The starting design is a 93-residue minibinder with several strands and a helix, and it has no reliably modelled position on its target, a KaiB domain-containing protein from Verrucomicrobiaceae. Plausible as they may be, all the structures and binding effects here are computed, not measured.

Target sequence: MSDALPPPSAFESLAAASAGQAGSRYLLRLYIAGPTVQSTRALVNLRKICEEHLRDRYDLEVFDLLEHPEMAQADQIIAAPTTVRISPGPVRRLIGDLSDTARVLRSLDLGPTLPAAS

Starting binder sequence: MIDLEIELKENKDYKYVEGKFKLDSDKEYSVKAMAFEDEGKNLIVFLLRNKKGKPYFGFAEVPLDKKITVEVLIEALKKFVELFIKKYKKEEQ

Predicted complex (target, then binder):
């Protein structure tokens, strides 16, 4: 079938965010165990939340524990999908598909300014 | 010319297409393309990474009435890789 798909727009957007502001950024990791429906939903939701609330103030990494099982022990991941705020400290974790935006923002302490040490 | 190796990955929990390619003879990348057909959304989700580098991700919207087949995933993955390579070459300038 020859129908063209639109180009992935988030790829271009991610590159601009990575070149954004120095010094005041959240580092978030999403751990998945294969690209299941629940894991893919988590990624879709997390990207939307970050772009709506943290534009230009975040870095997002996605790791598949089937490819990197050593990271489960390192970051104490007991279920997938799990999202971790690596930086700023302290580390915060949230299990699940991130469908409740308010809960995500509260649980990972994400806001318009970086949190002070808590 | 980019040698893109493509493989279908499937089990009871998921189905996605994976591509592997090299740039600059020493940078190896893998990219996954997977369908997301849930919650009134019809998307292809891409995860691209090199072995040690920062991952990239992307999304392509698909019309709600179009089924995302393996052939669609392969076509989308090739297009995403082309966009990544174009971006990569711009950043080297």
């Amino acid at each position: 079938m020859s129908d063209a798909l639109p180009p992935p727009s988030a790829f271009e957007s991610l590159a601009a965010a990575s070149a954004g502001q120095a010094g005041s950024r959240y580092l978030l990791r999403l751990y998945i165990a294969g690209p299941t429906v629940q894991s893919t939903r988590a990624l879709v939701n997390l990207r939307k939340i970050c772009e709506e609330h943290l534009r230009d103030r975040y870095d997002l990494e996605v790791f598949d524990l089937l490819e990197h099982p050593e990271m489960a022990q390192a970051d104490q991941i007991i279920a997938a999908p799990t999202t971790v705020r690596i930086s700023p400290g302290p580390v915060r974790r949230l299990i699940g598909d991130l469908s409740d935006t308010a809960r995500v923002l509260r649980s990972l302490d994400l806001g318009p300014t970086l949190p002070a040490a808590s | 010319m980019i040698d893109l190796e493509i493989e279908l990955k499937e089990n009871k929990d998921y189905k996605y297409v994976e591509g592997k390619f090299k740039l600059d003879s020493d940078k190896e990348y893998s990219v996954k393309a997977m369908a997301f057909e849930d919650e009134g959304k019809n998307l292809i989700v891409f995860l691209l990474r090199n072995k040690k580098g920062k991952p990239y991700f992307g999304f392509a919207e698909v019309p709600l009435d179009k089924k995302i087949t393996v052939e669609v995933l392969i076509e989308a993955l090739k297009k995403f890789v082309e966009l990544f390579i174009k971006k990569y070459k711009k950043e080297e300038q």

Every substitution is made in the binder, and each variant is built from and compared with the best design so far.

## Variant 1: positions 16 and 59

True or false: with Tyr16Arg and Phe59Ala, the binder is predicted to bind less tightly than the starting design? True. The variant gives up aromatic rings on strands 2 and 5, but neither design settles on the target, so no contacts explain the decline.

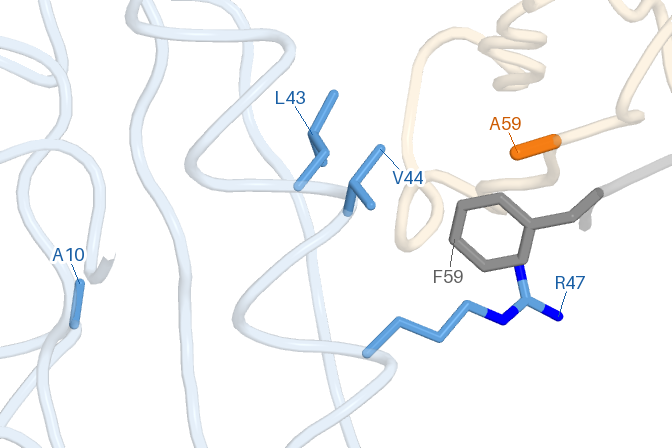
Phe59Ala with target Ala10, Leu43, Val44 and Arg47; close-ups show the old side chain in gray, the new in orange and target residues in blue. In every panel, a dashed line is a polar contact in that particular model; some don't hold up in repeat predictions, and the text doesn't count them.

## Variant 2: positions 60 and 84

What is the predicted binding outcome of Ala60Arg with Phe84Tyr? A reduction. Strand 5 gains a long, charged side chain and the helix gains a hydroxyl group. The binder's placement remains uncertain, and neither substitution can be singled out.

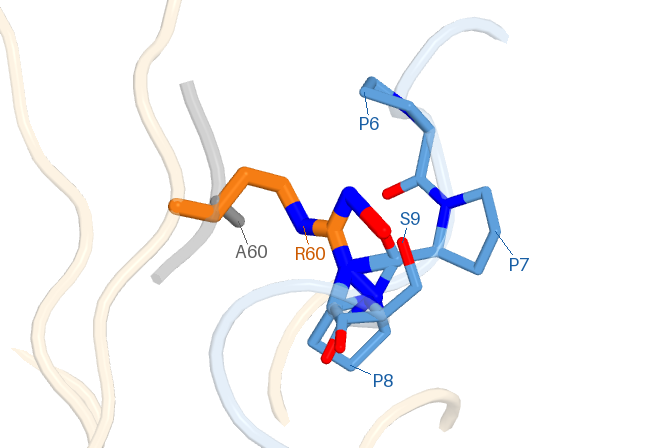
Ala60Arg with target Pro6, Pro7, Pro8 and Ser9.

## Variant 3: position 76

Does Ala76Ile reduce predicted binding? Yes, it does. Isoleucine adds branched bulk to the helix, though without a dependable pose the cause is unclear. The starting design stays in place.

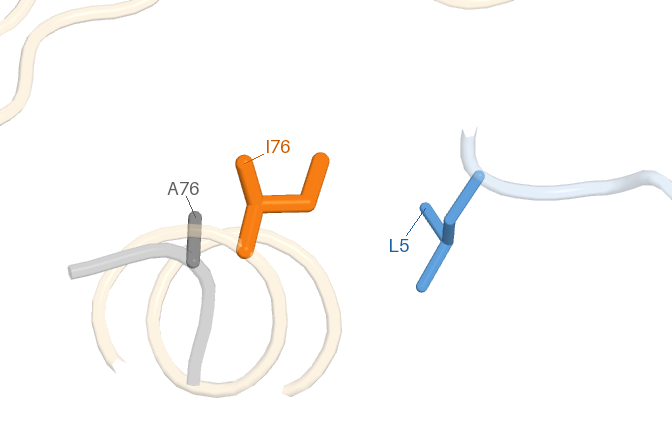
Ala76Ile with target Leu5.

## Variant 4: position 34

After Met34Val, is the binder expected to attach better than before? Yes, far better. It now takes up a defined position, with its Val34, on strand 3, resting against Pro35 in a target loop. Valine is short, favors strands and plausibly fits beside the proline ring more neatly than long, flexible methionine. This becomes the best design so far.

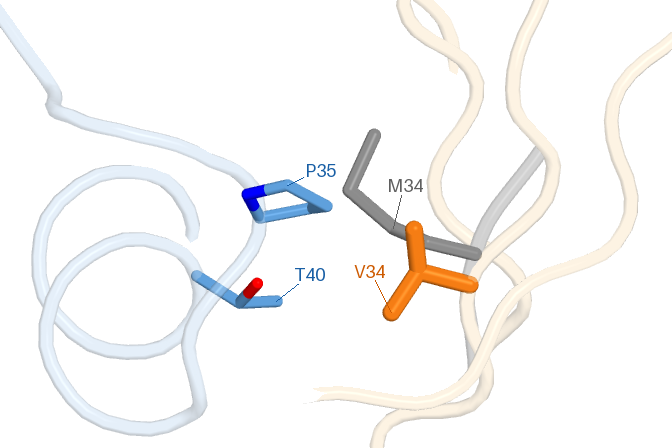
Met34Val with target Pro35 and Thr40.

## Variant 5: position 49

Does Arg49Ser compromise predicted binding? No, it is an improvement, and it is carried forward. On strand 4, Arg49 forms a salt bridge with target Glu67, whereas serine only lies against that residue. The binder's Asp38 also loses its salt bridge to target Arg41.

In exchange, binder Tyr14 hydrogen-bonds to the backbone of target Thr36 and Val37, and binder Asp13 meets Val37. The smaller side chain may allow a seating that is worth more than the lost charge pairs.

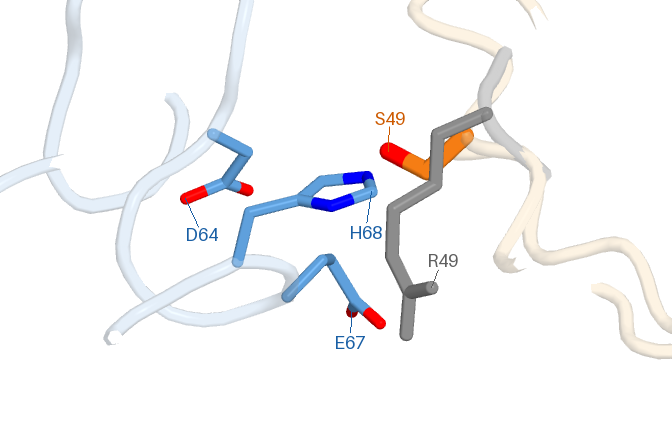
Arg49Ser with target Asp64, Glu67 and His68, the old binder laid onto the new pose.

## Variant 6: positions 30 and 56

What is the computed verdict on Ser30Tyr with Tyr56Ile? Detrimental. Position 30, on strand 3, only grazes target Glu67 with either side chain. On strand 5, Ile56 reaches target Leu14, where tyrosine has no consistent partner.

Binder Lys79 gains contact with target Leu5, and binder Ser49 switches from packing against Glu67 to hydrogen-bonding with it. Binder Leu47, however, leaves target Ile32. That hydrophobic loss may outweigh the gains, and the pair is dropped.

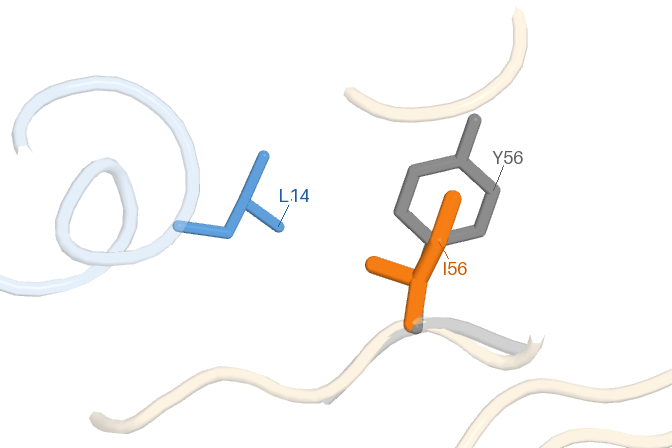
Tyr56Ile with target Leu14, the old binder laid onto the new pose.

## Variant 7: positions 57 and 76

True or false: the variant with Phe57His and Ala76Gly is predicted to bind less tightly than the best design so far? False; it is predicted to bind more tightly, and both substitutions are kept.

On strand 5, Phe57 lies against target Leu43, Leu60 and Val62. Histidine keeps the latter two, touches Glu12 and Ser13, and hydrogen-bonds to Glu12. A polar ring may suit this boundary between hydrophobic and polar surface. Gly76 brushes target Leu5, while alanine has no lasting contact.

Binder Leu47 also gains target Val62, although binder Asp13 loses Val37 and Tyr14 loses hydrogen bonds to the backbone of target Pro35 and Thr36. The credit belongs to the pair.

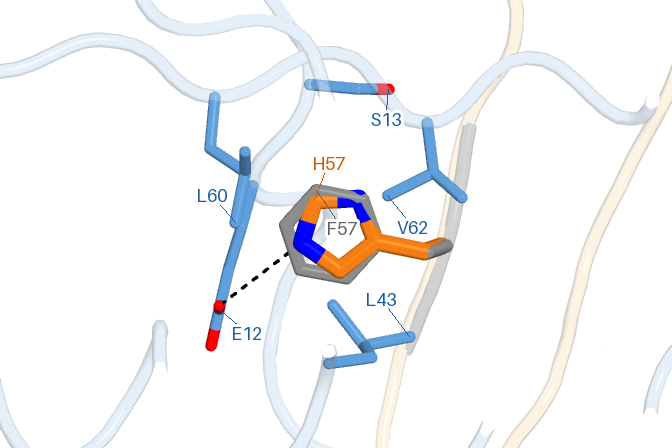
Phe57His with target Glu12, Ser13, Leu43, Leu60 and Val62, the old binder laid onto the new pose.

## Variant 8: position 46

What does Phe46Met do to predicted binding? It brings no meaningful shift. Both side chains reach from strand 4 to target Pro8, suggesting that this contact needs hydrophobic surface but not necessarily a ring. Phe46 stays.

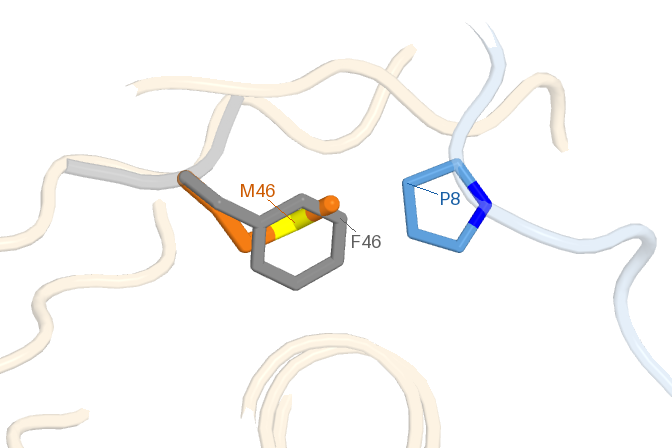
Phe46Met with target Pro8.

## Variant 9: positions 47 and 56

Do Leu47Ala and Tyr56Trp together reduce predicted binding? Yes, sharply. On strand 4, alanine loses leucine's contact with target Val62. Where Tyr56 only skims target Ser13, Trp56 lies against Ile32 and Val62, makes a backbone hydrogen bond with Val62 and hydrogen-bonds to Glu67.

The binder shifts, bringing its Pro55 to target Glu61 and its Phe59 to Leu60, and restoring Asp38's salt bridge to Arg41. But binder Lys32 loses target Pro35 and its salt bridge to Asp64, and Asp38 leaves Val44. The new contacts apparently cannot pay for those surrendered, and neither substitution is kept.

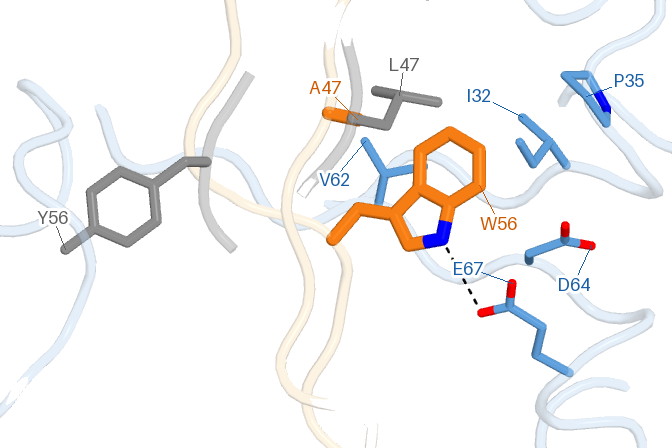
Tyr56Trp and Leu47Ala with target Ile32, Pro35, Val62, Asp64 and Glu67, the old binder laid onto the new pose.

## Variant 10: position 61

Would the binder be expected to attach better after Glu61Pro? No, less well, so Glu61 stays. The glutamate, on strand 5, hardly reaches target Pro6, while proline meets Val44 in a shifted pose.

Binder Tyr14 gains target Gly34 and Leu66, and binder Leu47 gains Leu43. However, binder Lys32 leaves Pro35, Asp38 leaves Val44, and Glu39 loses its salt bridge to target Lys48. Proline lacks a backbone hydrogen-bond donor and may distort the strand.

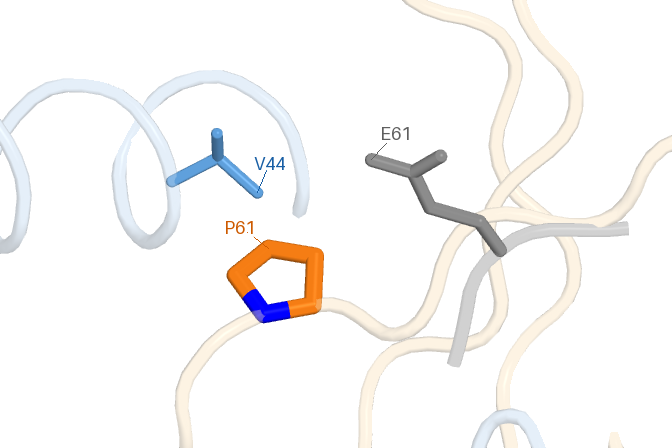
Glu61Pro with target Val44.

## Variant 11: positions 57 and 79

Does His57Phe with Lys79Glu compromise predicted binding? Yes, and both are discarded. Phenylalanine regains target Leu43 and keeps Leu60 and Val62, but gives up Ser13 and Glu12, hydrogen bond included. On the helix, Lys79 donates a hydrogen bond to the backbone of target Leu5; glutamate cannot do so and has no stable contact. Either loss could matter, so histidine's own contribution remains unsettled.

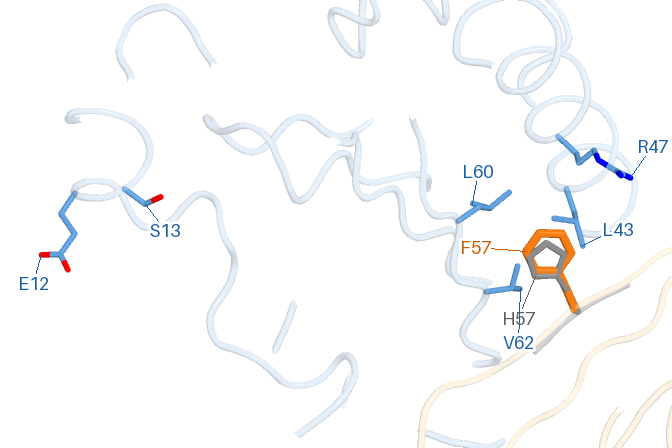
His57Phe with target Glu12, Ser13, Leu43, Arg47, Leu60 and Val62.

## Variant 12: position 16

And the computed verdict on Tyr16Leu? Detrimental, so Tyr16 stays. Both residues touch target Pro35 from strand 2, but the pose moves. Binder Glu75 gains target Leu5, binder Phe80 gains Leu14, and binder Glu18 escapes the like charge of target Glu67.

These changes look helpful and do not explain the result. One possibility is that a flat aromatic ring cradles proline better than leucine does.

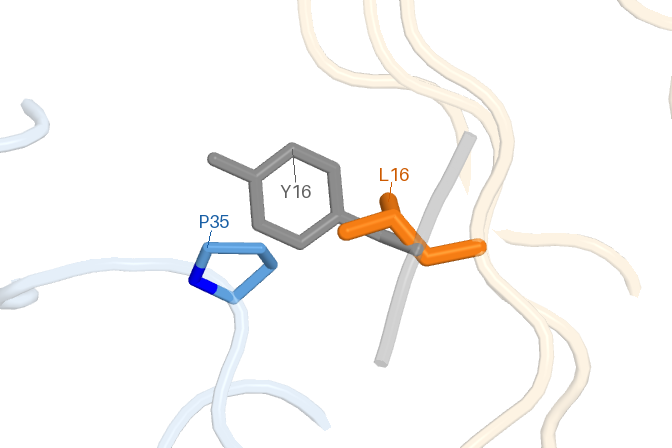
Tyr16Leu with target Pro35.

## Variant 13: position 47

True or false: the Leu47Trp variant is predicted to bind less tightly than the best design so far? True, and by a wide margin. Tryptophan trades target Val62 for Ile32, Gly34, Pro35 and a hydrogen bond to Asp64, while binder Val34 loses its hold on Pro35. The large ring probably crowds out a neighbor's useful contact. It is not kept.

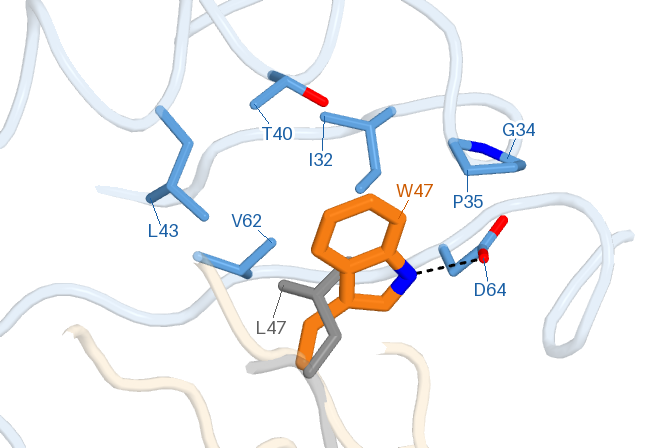
Leu47Trp with target Ile32, Gly34, Pro35, Thr40, Leu43, Val62 and Asp64.

## Variant 14: positions 47 and 85

What is the predicted outcome of Leu47Ile with Ile85Val? An improvement, and both are carried forward. Ile47 exchanges target Val62 for Ile32 and Leu43. Binder Pro55 also gains target Glu61, and binder Glu75 gains Leu5.

Isoleucine has leucine's size but branches closer to the backbone, which may suit both the strand and this hydrophobic patch. Position 85, on the helix, has no regular target contact before or after, but an indirect contribution cannot be excluded.

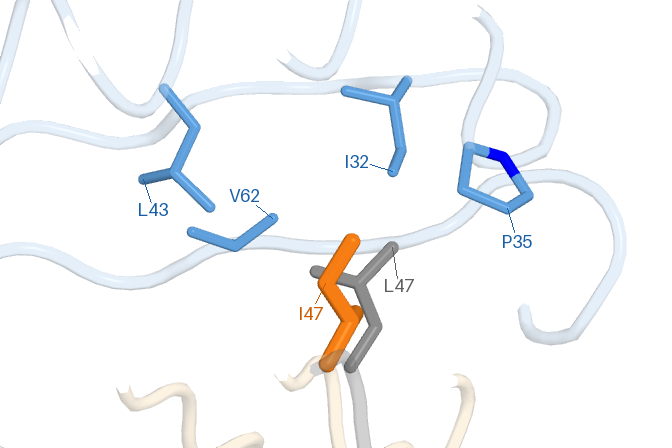
Leu47Ile with target Ile32, Pro35, Leu43 and Val62.

## Variant 15: position 49

Does Ser49Lys reduce predicted binding? Yes, severely, so Ser49 stays. Serine sits against target Glu67, and lysine might seem a natural partner for that acid, yet the binder no longer finds a reliable pose. Arginine also fares worse than serine here, which suggests that a long, positive side chain is hard to accommodate.

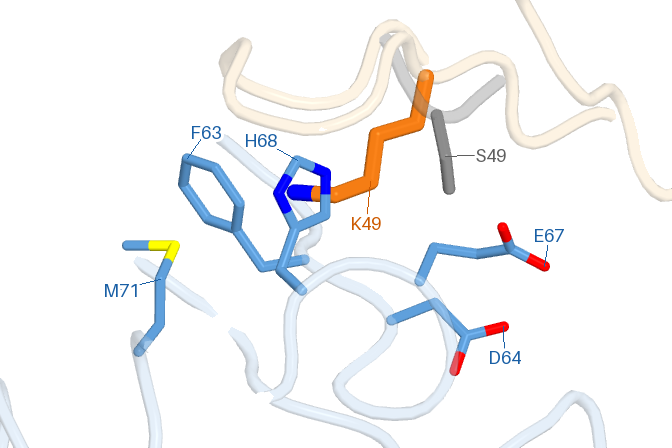
Ser49Lys with target Phe63, Asp64, Glu67, His68 and Met71, the variant laid onto the earlier design's pose.

## Variant 16: positions 34 and 87

After Val34Leu and Lys87Ala, is the binder expected to attach better? No, less well. Leu34 meets target Thr40 in place of Pro35. On the helix, Ala87 touches target Phe11, whereas lysine only brushes Ala15.

Binder Asn11 and Asp13 gain hydrogen bonds to the backbone of target Pro35 and Val37, respectively, and Asp13 also packs against Val37. Losing valine's fit on Pro35 would agree with methionine's poor showing, but Lys87Ala may share the blame. Neither is kept.

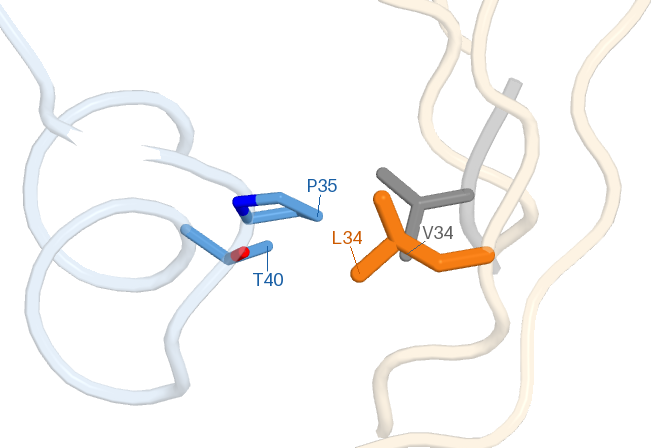
Val34Leu with target Pro35 and Thr40.

## What the predictions favor

The best design overall is variant 14, which carries Met34Val, Leu47Ile, Arg49Ser, Phe57His, Ala76Gly and Ile85Val. It has a confidently modelled interface and is predicted to bind far better than the start.

Final binder sequence: MIDLEIELKENKDYKYVEGKFKLDSDKEYSVKAVAFEDEGKNLIVFILSNKKGKPYHGFAEVPLDKKITVEVLIEGLKKFVELFVKKYKKEEQ

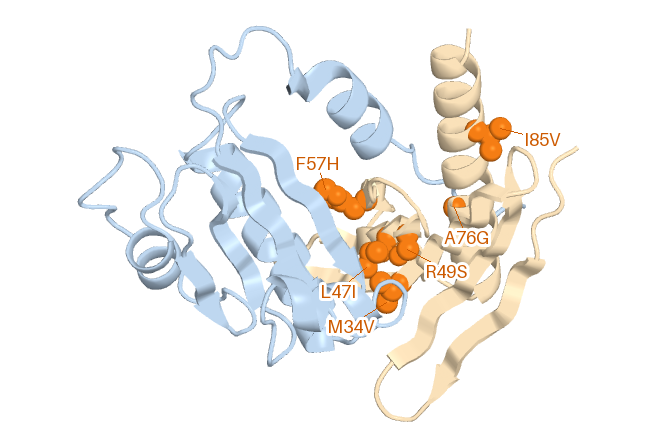
The whole final complex, with the target in pale blue, the binder in pale orange and side chains that differ from the start as orange spheres.

The predictions favor a closely fitted, mostly hydrophobic strand face. Target Pro35 is best served by a compact valine at binder position 34 and an aromatic tyrosine at 16, with Lys32 alongside. Position 47 suits a medium-sized aliphatic residue, with isoleucine meeting target Ile32 and Leu43, and position 49 suits a small serine beside Glu67. His57 covers target Leu43, Leu60 and Val62, though its earlier hydrogen bond to Glu12 is absent from the final model.

Binder Phe36, Leu43, Val45 and Phe59 cover the target helix around Thr40 and Val44, while binder Glu75, Lys79, Phe80 and Leu83 meet target Leu5, Pro8 and Phe11. Salt bridges join binder Lys32 to target Asp64 and Glu67, and binder Asp38 and Glu39 to target Lys48. Most of these positions are not varied alone, so their individual worth is uncertain.

The predictions argue against methionine at 34, leucine at 16, tryptophan at 47, long positive side chains at 49 and proline at 61. They also caution against gaining new contacts at the cost of the established packing around target Pro35.